# Fitting a helical minibinder to an HD-GYP domain-containing protein

The site on this HD-GYP domain-containing protein from Candidatus Woesearchaeota posed a mixed chemical problem. Aromatic and aliphatic side chains lay exposed along its helices, with lysines, arginines and acidic loop residues close by, so a binder had to cover a greasy surface while accommodating the charges around it. All structures and binding effects here were computed, and would need experiments to confirm them.

Target sequence: MVRVTSYTITPELERLKLERSSTFQHSHEVADLSLKVYHGLKRYCHAGPSFIERVVGIFNGDMGRFNHICFELDYLGEQDMLDGAMYHDIGKLCLDDDMLVQRSNLREWERKEIETHSQHGYEMMKNFFSQRGDVLDCILYHHESYNGKGYPTRLKAEDIPLCARIVTVADHFDAMTHRPSFDENNNVLSPKEVGEALVEMTKMKKKYDPLVFMIFKQVVSSKK

Starting binder sequence: MSEEYERELEEILDELRELKDEYGEFFREQFENPEAYGSDEFLDAHYDAIDRIAPLYERYIALQ

Folding the sequences together gives this model.
């Protein structure tokens, strides 16, 4: 089993750790949660054949798509899941400190500038990770939304690489539970508790892969 | 008891079969229509089915 501390070290990640320590800490938490979801999906896909065959039958005609996530999981390595999560925000090294301040009521140009981190991260790391496409996919696509309304390319559903679908859920959860939020007057609010975050994410559930989200909820609700 | 575990497993599998009866034709029809993939109707049905499967999965793994 890959440990969260076994991530690949590069000068770029060392820079993130030194110059953007809160982003590095966030990436570490996202990696830990992503690995737990990855293993939860592995356990689900290896549930007893009587259960799995029944579930597959419910999605008749879509057998390939349901079976597709378990098939995709066989091609997603544990190390690539870890590194994809660790590096997903590496492109924030290209943003000014002012852009990284959390607040409500961001102007449209500020939102667009922050969104460039996925493409900048991809460009920054594409040569180093040229043989590890799943890592690059996490960097580039972790803001794609399962309903097709994300960025940078508005991929839909299973067109989004599985590693990115996992990172999306972990990223949203960490942001809600470890970062302050703001009310309409820009007053600082405490980070959400797990239950509050789950309620909020459920309101936006179409952003997430349904099976990934099901396993994610089990993972974060477990006391083990 | 082994009899109690067998009864609970049978209930879980029966509930899954009922879900197949409820959703199977819809998802079969979606397979024939690639324009429907990723649509709001597809996502609604997918989530509705998964939300019904989730507690069955939790009951199932509790038996193991």

The 64-residue minibinder had two helices joined by a loop. Helix 1 ran along the target from S50 to N60, while helix 2 reached from target Y146 and K206, across P210 and M214, to F51. Each variant was made from, and compared with, the best binder so far, called the working design.

## The hydrophobic face and its lysine border

The first mutation was L16E, at a helix 1 leucine that rested against target F51, R54 and V55. The variant's affinity was estimated to be much lower than that of the starting design. The glutamate formed a salt bridge with target R54 but lost F51 and V55. The ion pair probably could not repay the loss of hydrophobic burial.

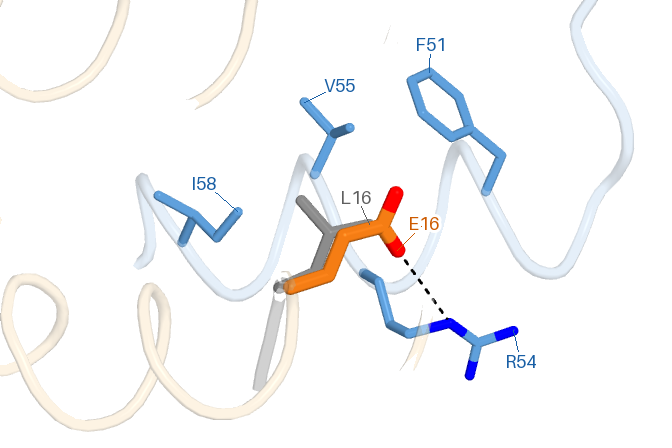
L16E is shown with the old side chain in gray, the new one in orange and target F51, R54, V55 and I58 in blue. Each close-up shows one of several predicted models, with close polar atoms joined by dashes; some don't hold up in repeat predictions, and the text doesn't count them.

D44W+Y47M changed helix 2. Binder D44 had formed a salt bridge with target K206, while binder Y47 lay against target K205 and P210 and hydrogen-bonded to the backbone of K205 and Y208. The pair was predicted to leave a much poorer binder. Both new side chains touched the target, but the salt bridge and hydrogen bonds were gone, as were the bonds from binder Y37 to target E158. These losses probably outweighed a new salt bridge from binder D40 to target K156.

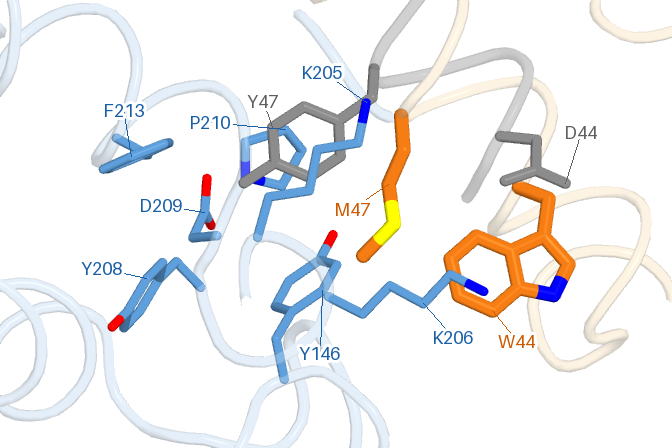
D44W+Y47M is shown with target Y146, K205, K206, Y208 and P210.

H46Q replaced a helix 2 histidine that touched target F59 and P210. Set against the working design, the variant was predicted to bind tighter, and H46Q was carried forward. The glutamine kept only the contact with target P210, so the contacts did not explain the gain.

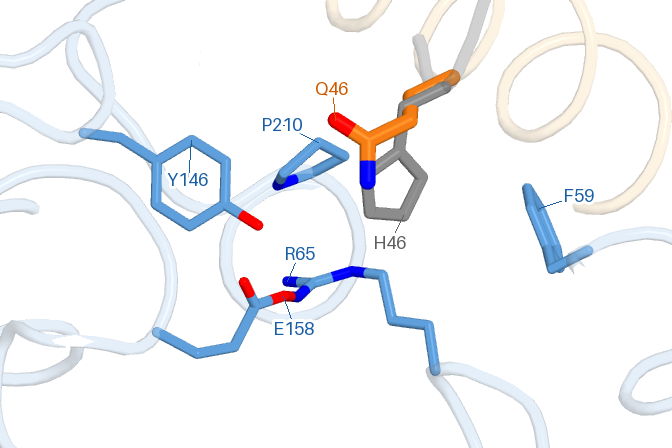
H46Q is shown with target F59, Y146 and P210.

D44W was then made alone, at the aspartate paired with target K206. Against the working design, it lost heavily on predicted affinity. The tryptophan lay against that lysine without balancing its charge, and the pose shifted, parting binder I12 from target F51 and binder L13 from target S50. The salt bridge may have helped to hold the whole binder in register.

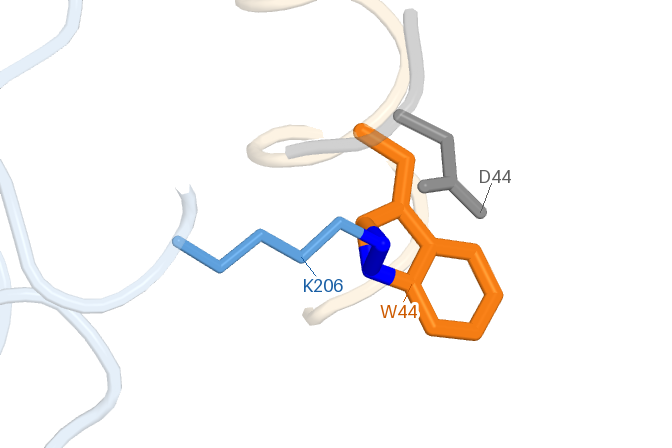
D44W is shown beside target K206.

D44L+L56I changed the same aspartate and a helix 2 leucine that only grazed target F51. For binding, the pair was computed to be detrimental. Neither new side chain made much contact, and binder I50 lost target L211. The missing salt bridge was a plausible cause, although neither mutation was tested alone.

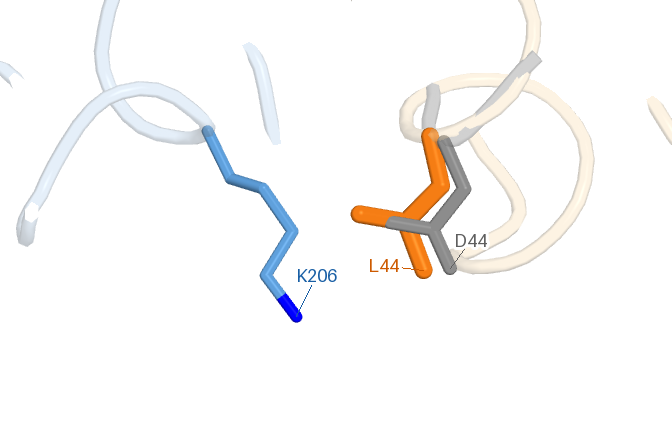
D44L is shown beside target K206.

## Along the target helix bearing F51 and I58

L16R+F31I altered helix 1, where binder L16 touched target F51 and R54 and binder F31 touched target N60. Modelled with the target, the variant seemed a much weaker binder. It could not be placed reliably, so no new contacts could be read. Arginine might have been ill suited to a greasy spot beside target R54, but F31I could also have contributed.

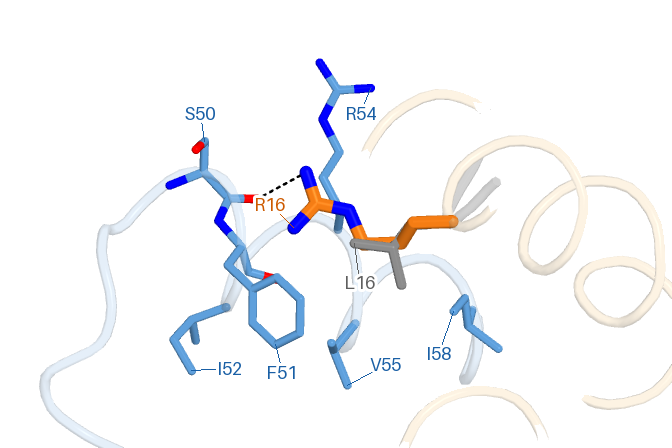
L16R is shown with target F51, R54, V55 and I58.

R28N+L56H changed two peripheral residues: binder R28 brushed target N60 and G61, and binder L56 brushed target F51. Affinity was estimated to be lower than that of the working design. The asparagine and histidine remained just as marginal, and the contacts offered no clear reason for the decline.

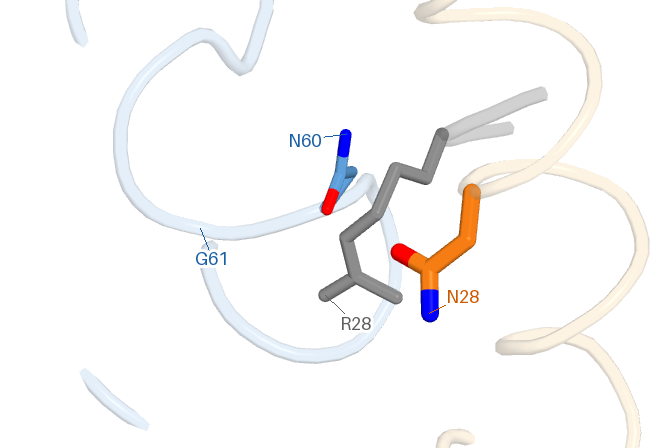
R28N is shown near target N60 and G61.

Y60K+I61P lay near the end of helix 2, where the tyrosine covered target A47 and F51 and the isoleucine scarcely reached target Q218. The pair was predicted to leave a far poorer binder, and no dependable bound structure emerged. Lysine removed an aromatic surface, and proline, which lacks a backbone NH, may have disrupted the helix. Their effects could not be separated.

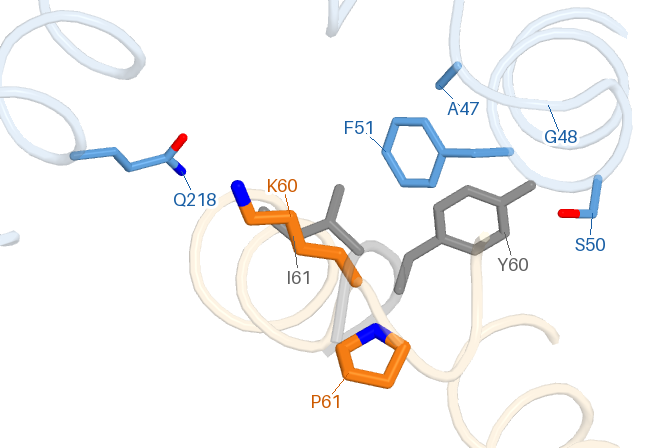
Y60K+I61P is shown with target A47, G48, F51 and Q218.

L16F+L19V exchanged two helix 1 leucines, the first touching target F51 and R54 and the second target I58. Compared with the working design, the variant was expected to bind more weakly. The phenylalanine met target F51 and V55 and the valine kept I58, but losses elsewhere included the salt bridge from binder D51 to target K205. Since both positions stayed hydrophobic, shape probably mattered too.

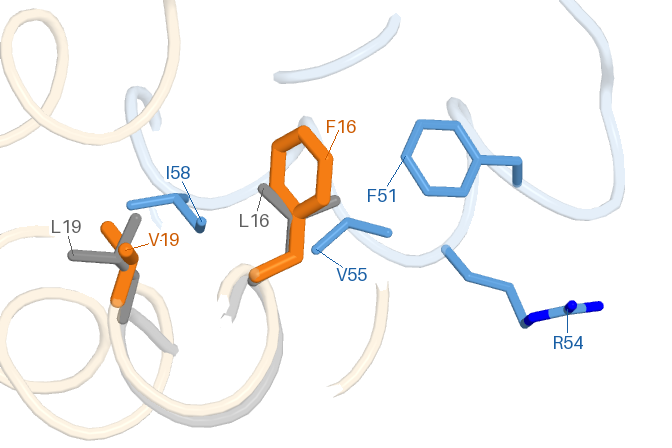
L16F+L19V is shown with target F51, R54, V55 and I58.

Y57V replaced a helix 2 tyrosine that nestled among target Y44, F51 and Q218 and hydrogen-bonded to the Y44 backbone. It lost by a wide margin on predicted affinity. The valine touched target Y44, F51 and M214 but gave up Q218 and the hydrogen bond, and binder I12 and L13 also lost contacts. The site seemed to need the ring's reach, its hydroxyl or both.

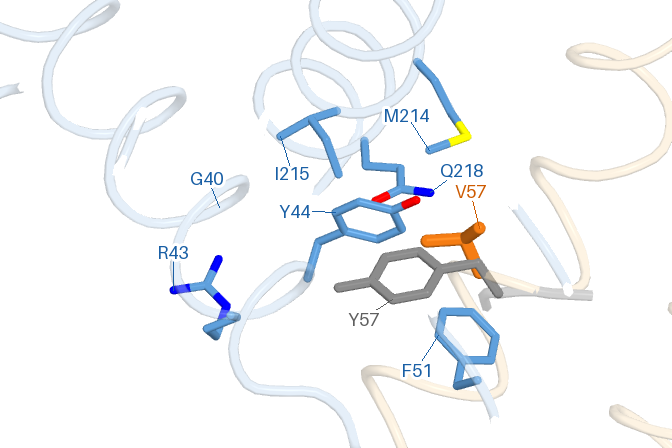
Y57V is shown with target Y44, F51, M214 and Q218.

L13S+K20V changed a helix 1 leucine lying against target S50 and R54 and a lysine lying across target G57 and I58. In the modelled complex, the variant seemed a weaker binder. The serine hydrogen-bonded to target R54, and the valine kept the lysine's partners. The shorter side chains probably covered less surface, though the share of each was unknown.

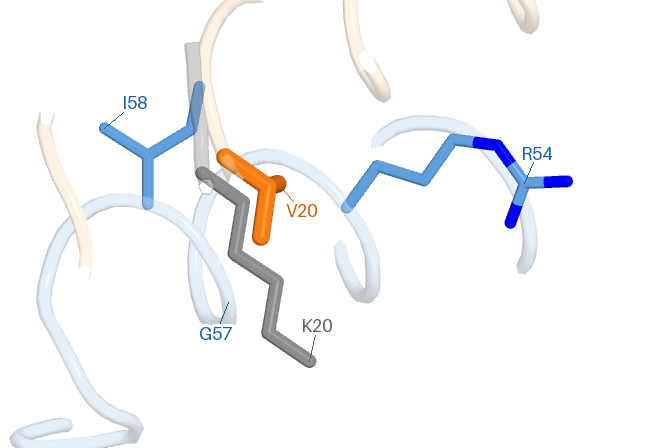
K20V is shown with target R54, G57 and I58.

A49L enlarged a helix 2 alanine that sat against target F59. The mutation was predicted to be detrimental to binding. Despite its size, the leucine hardly met that ring, while binder I50 lost target F59 and binder I53 lost target I58. The extra bulk probably kept its neighbours from seating closely.

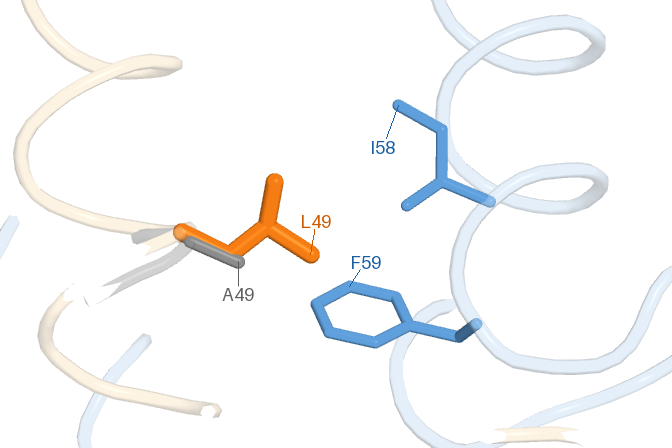
A49L is shown beside target I58 and F59.

Y60F removed the hydroxyl from the binder tyrosine covering target A47 and F51. Affinity was estimated to be close to that of the working design, which kept its tyrosine. The phenylalanine preserved those contacts and also touched target G48, suggesting that the ring did the useful work here.

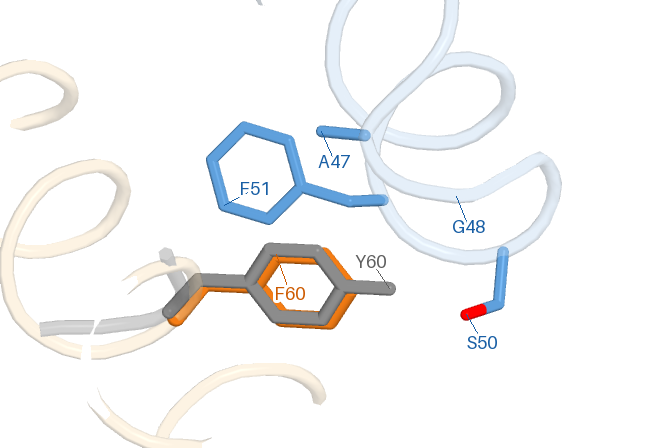
Y60F is shown with target A47, G48, S50 and F51.

## The binder loop and the surface around target P210

R28H+D44M changed the arginine skirting target N60 and G61 and the aspartate paired with target K206. Relative to the working design, the variant was predicted to bind far more weakly. The histidine only grazed target N60, and the methionine lay against target K206 with no salt bridge. This fitted the other replacements of binder D44, although R28H may have added to the loss.

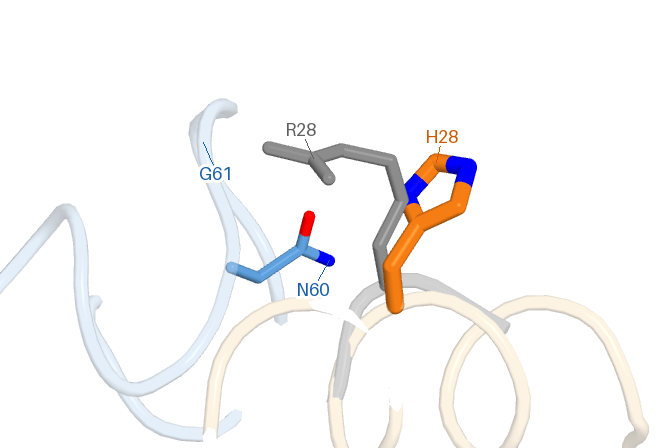
R28H is shown near target N60 and G61.

R28G+Y37K changed the same peripheral arginine and a loop tyrosine, which touched target A157 and hydrogen-bonded to E158 and the backbone of E158 and D159. The variant won on predicted affinity, and both mutations joined H46Q in the working design. The lysine kept target A157 and formed a salt bridge with D159, while the glycine made little contact. Binder F31 gained target M63 and binder Q46 gained target F59, although binder D51 lost its bridge to target K205. A positive charge plausibly suited this acidic target loop, but neither mutation could be credited alone.

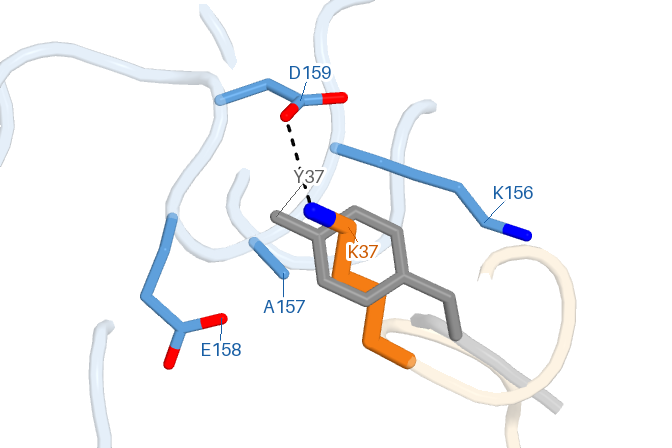
Y37K is shown with target K156, A157, E158 and D159.

I50F enlarged a helix 2 isoleucine seated among target F59, P210, L211 and M214. Modelled in complex, the variant seemed a weaker binder than the new working design. The ring kept the same partners, but binder F27 lost target I58, and binder F31 exchanged target N60 and M63 for D62. Fitting the larger side chain may have disturbed helix 1.

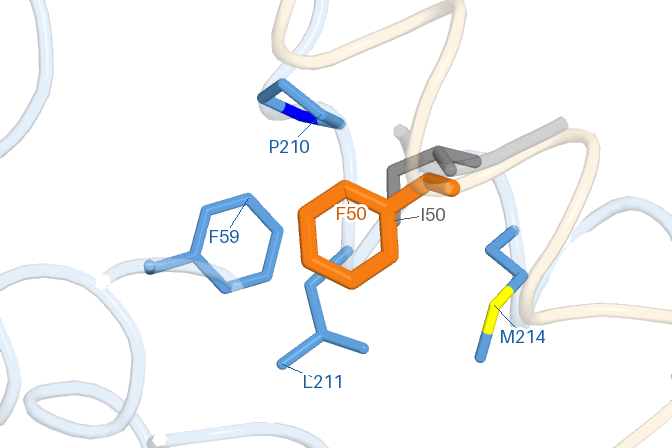
I50F is shown among target F59, P210, L211 and M214.

K20F+Y47L replaced the lysine over target G57 and I58 and the tyrosine that touched target K205, P210 and F213 and bonded to the nearby backbone. The pair was predicted to leave a much poorer binder. The phenylalanine kept the lysine's partners, whereas the leucine met target K205, K206 and P210 but lost F213 and the hydrogen bonds. As with Y47M, those bonds were a likely cost, though the tyrosine was never changed alone.

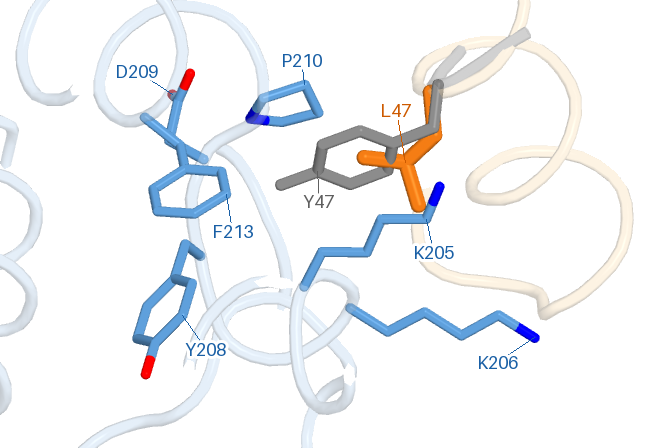
Y47L is shown with target K205, K206, Y208, P210 and F213.

L43I moved the branch point of a helix 2 side chain that touched target Y146, N147 and K206. For binding, it was computed to be neutral, and it was not kept. The isoleucine held the same partners, suggesting that either shape fitted. A new hydrogen bond from binder Q46 to target Y146 brought no evident gain.

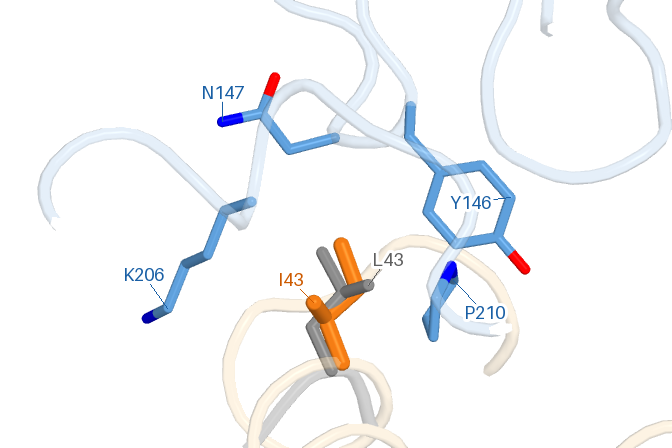
L43I is shown with target Y146, N147, K206 and P210.

## The whole interface

The best design overall was R28G+Y37K+H46Q, predicted to bind far better than the starting design, with a confidently modelled interface.

Final binder sequence: MSEEYERELEEILDELRELKDEYGEFFGEQFENPEAKGSDEFLDAQYDAIDRIAPLYERYIALQ

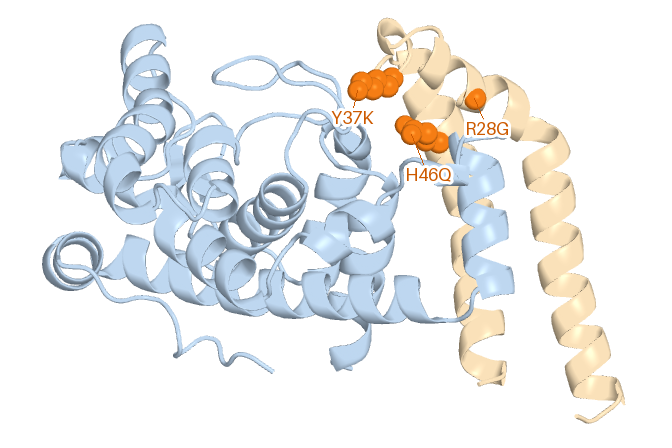
The final complex is shown with the target in pale blue, the binder in pale orange and the side chains that differ from the start as orange spheres.

The predictions favored a closely fitted hydrophobic core: binder L16 against target F51, a small A49 against target F59, and an aliphatic I50 among target F59, P210, L211 and M214. Around target F51 they also favored tyrosine at binder position 57 and an aromatic ring, with or without a hydroxyl, at 60. Binder position 43 accepted leucine or isoleucine.

At the polar border, they favored aspartate at binder position 44 opposite target K206, and glutamine over histidine at 46. Paired mutations gave less direct support for tyrosine at binder position 47, bonded to the target backbone, and for lysine at 37 near target D159 together with glycine at 28.

The predictions argued against charge at binder position 16, extra bulk at 49 or 50, a small side chain at 57, hydrophobic replacements at 44 and, more tentatively, proline in helix 2. Overall, they favored snug nonpolar side chains on the target's greasy surface and complementary charges at its rim.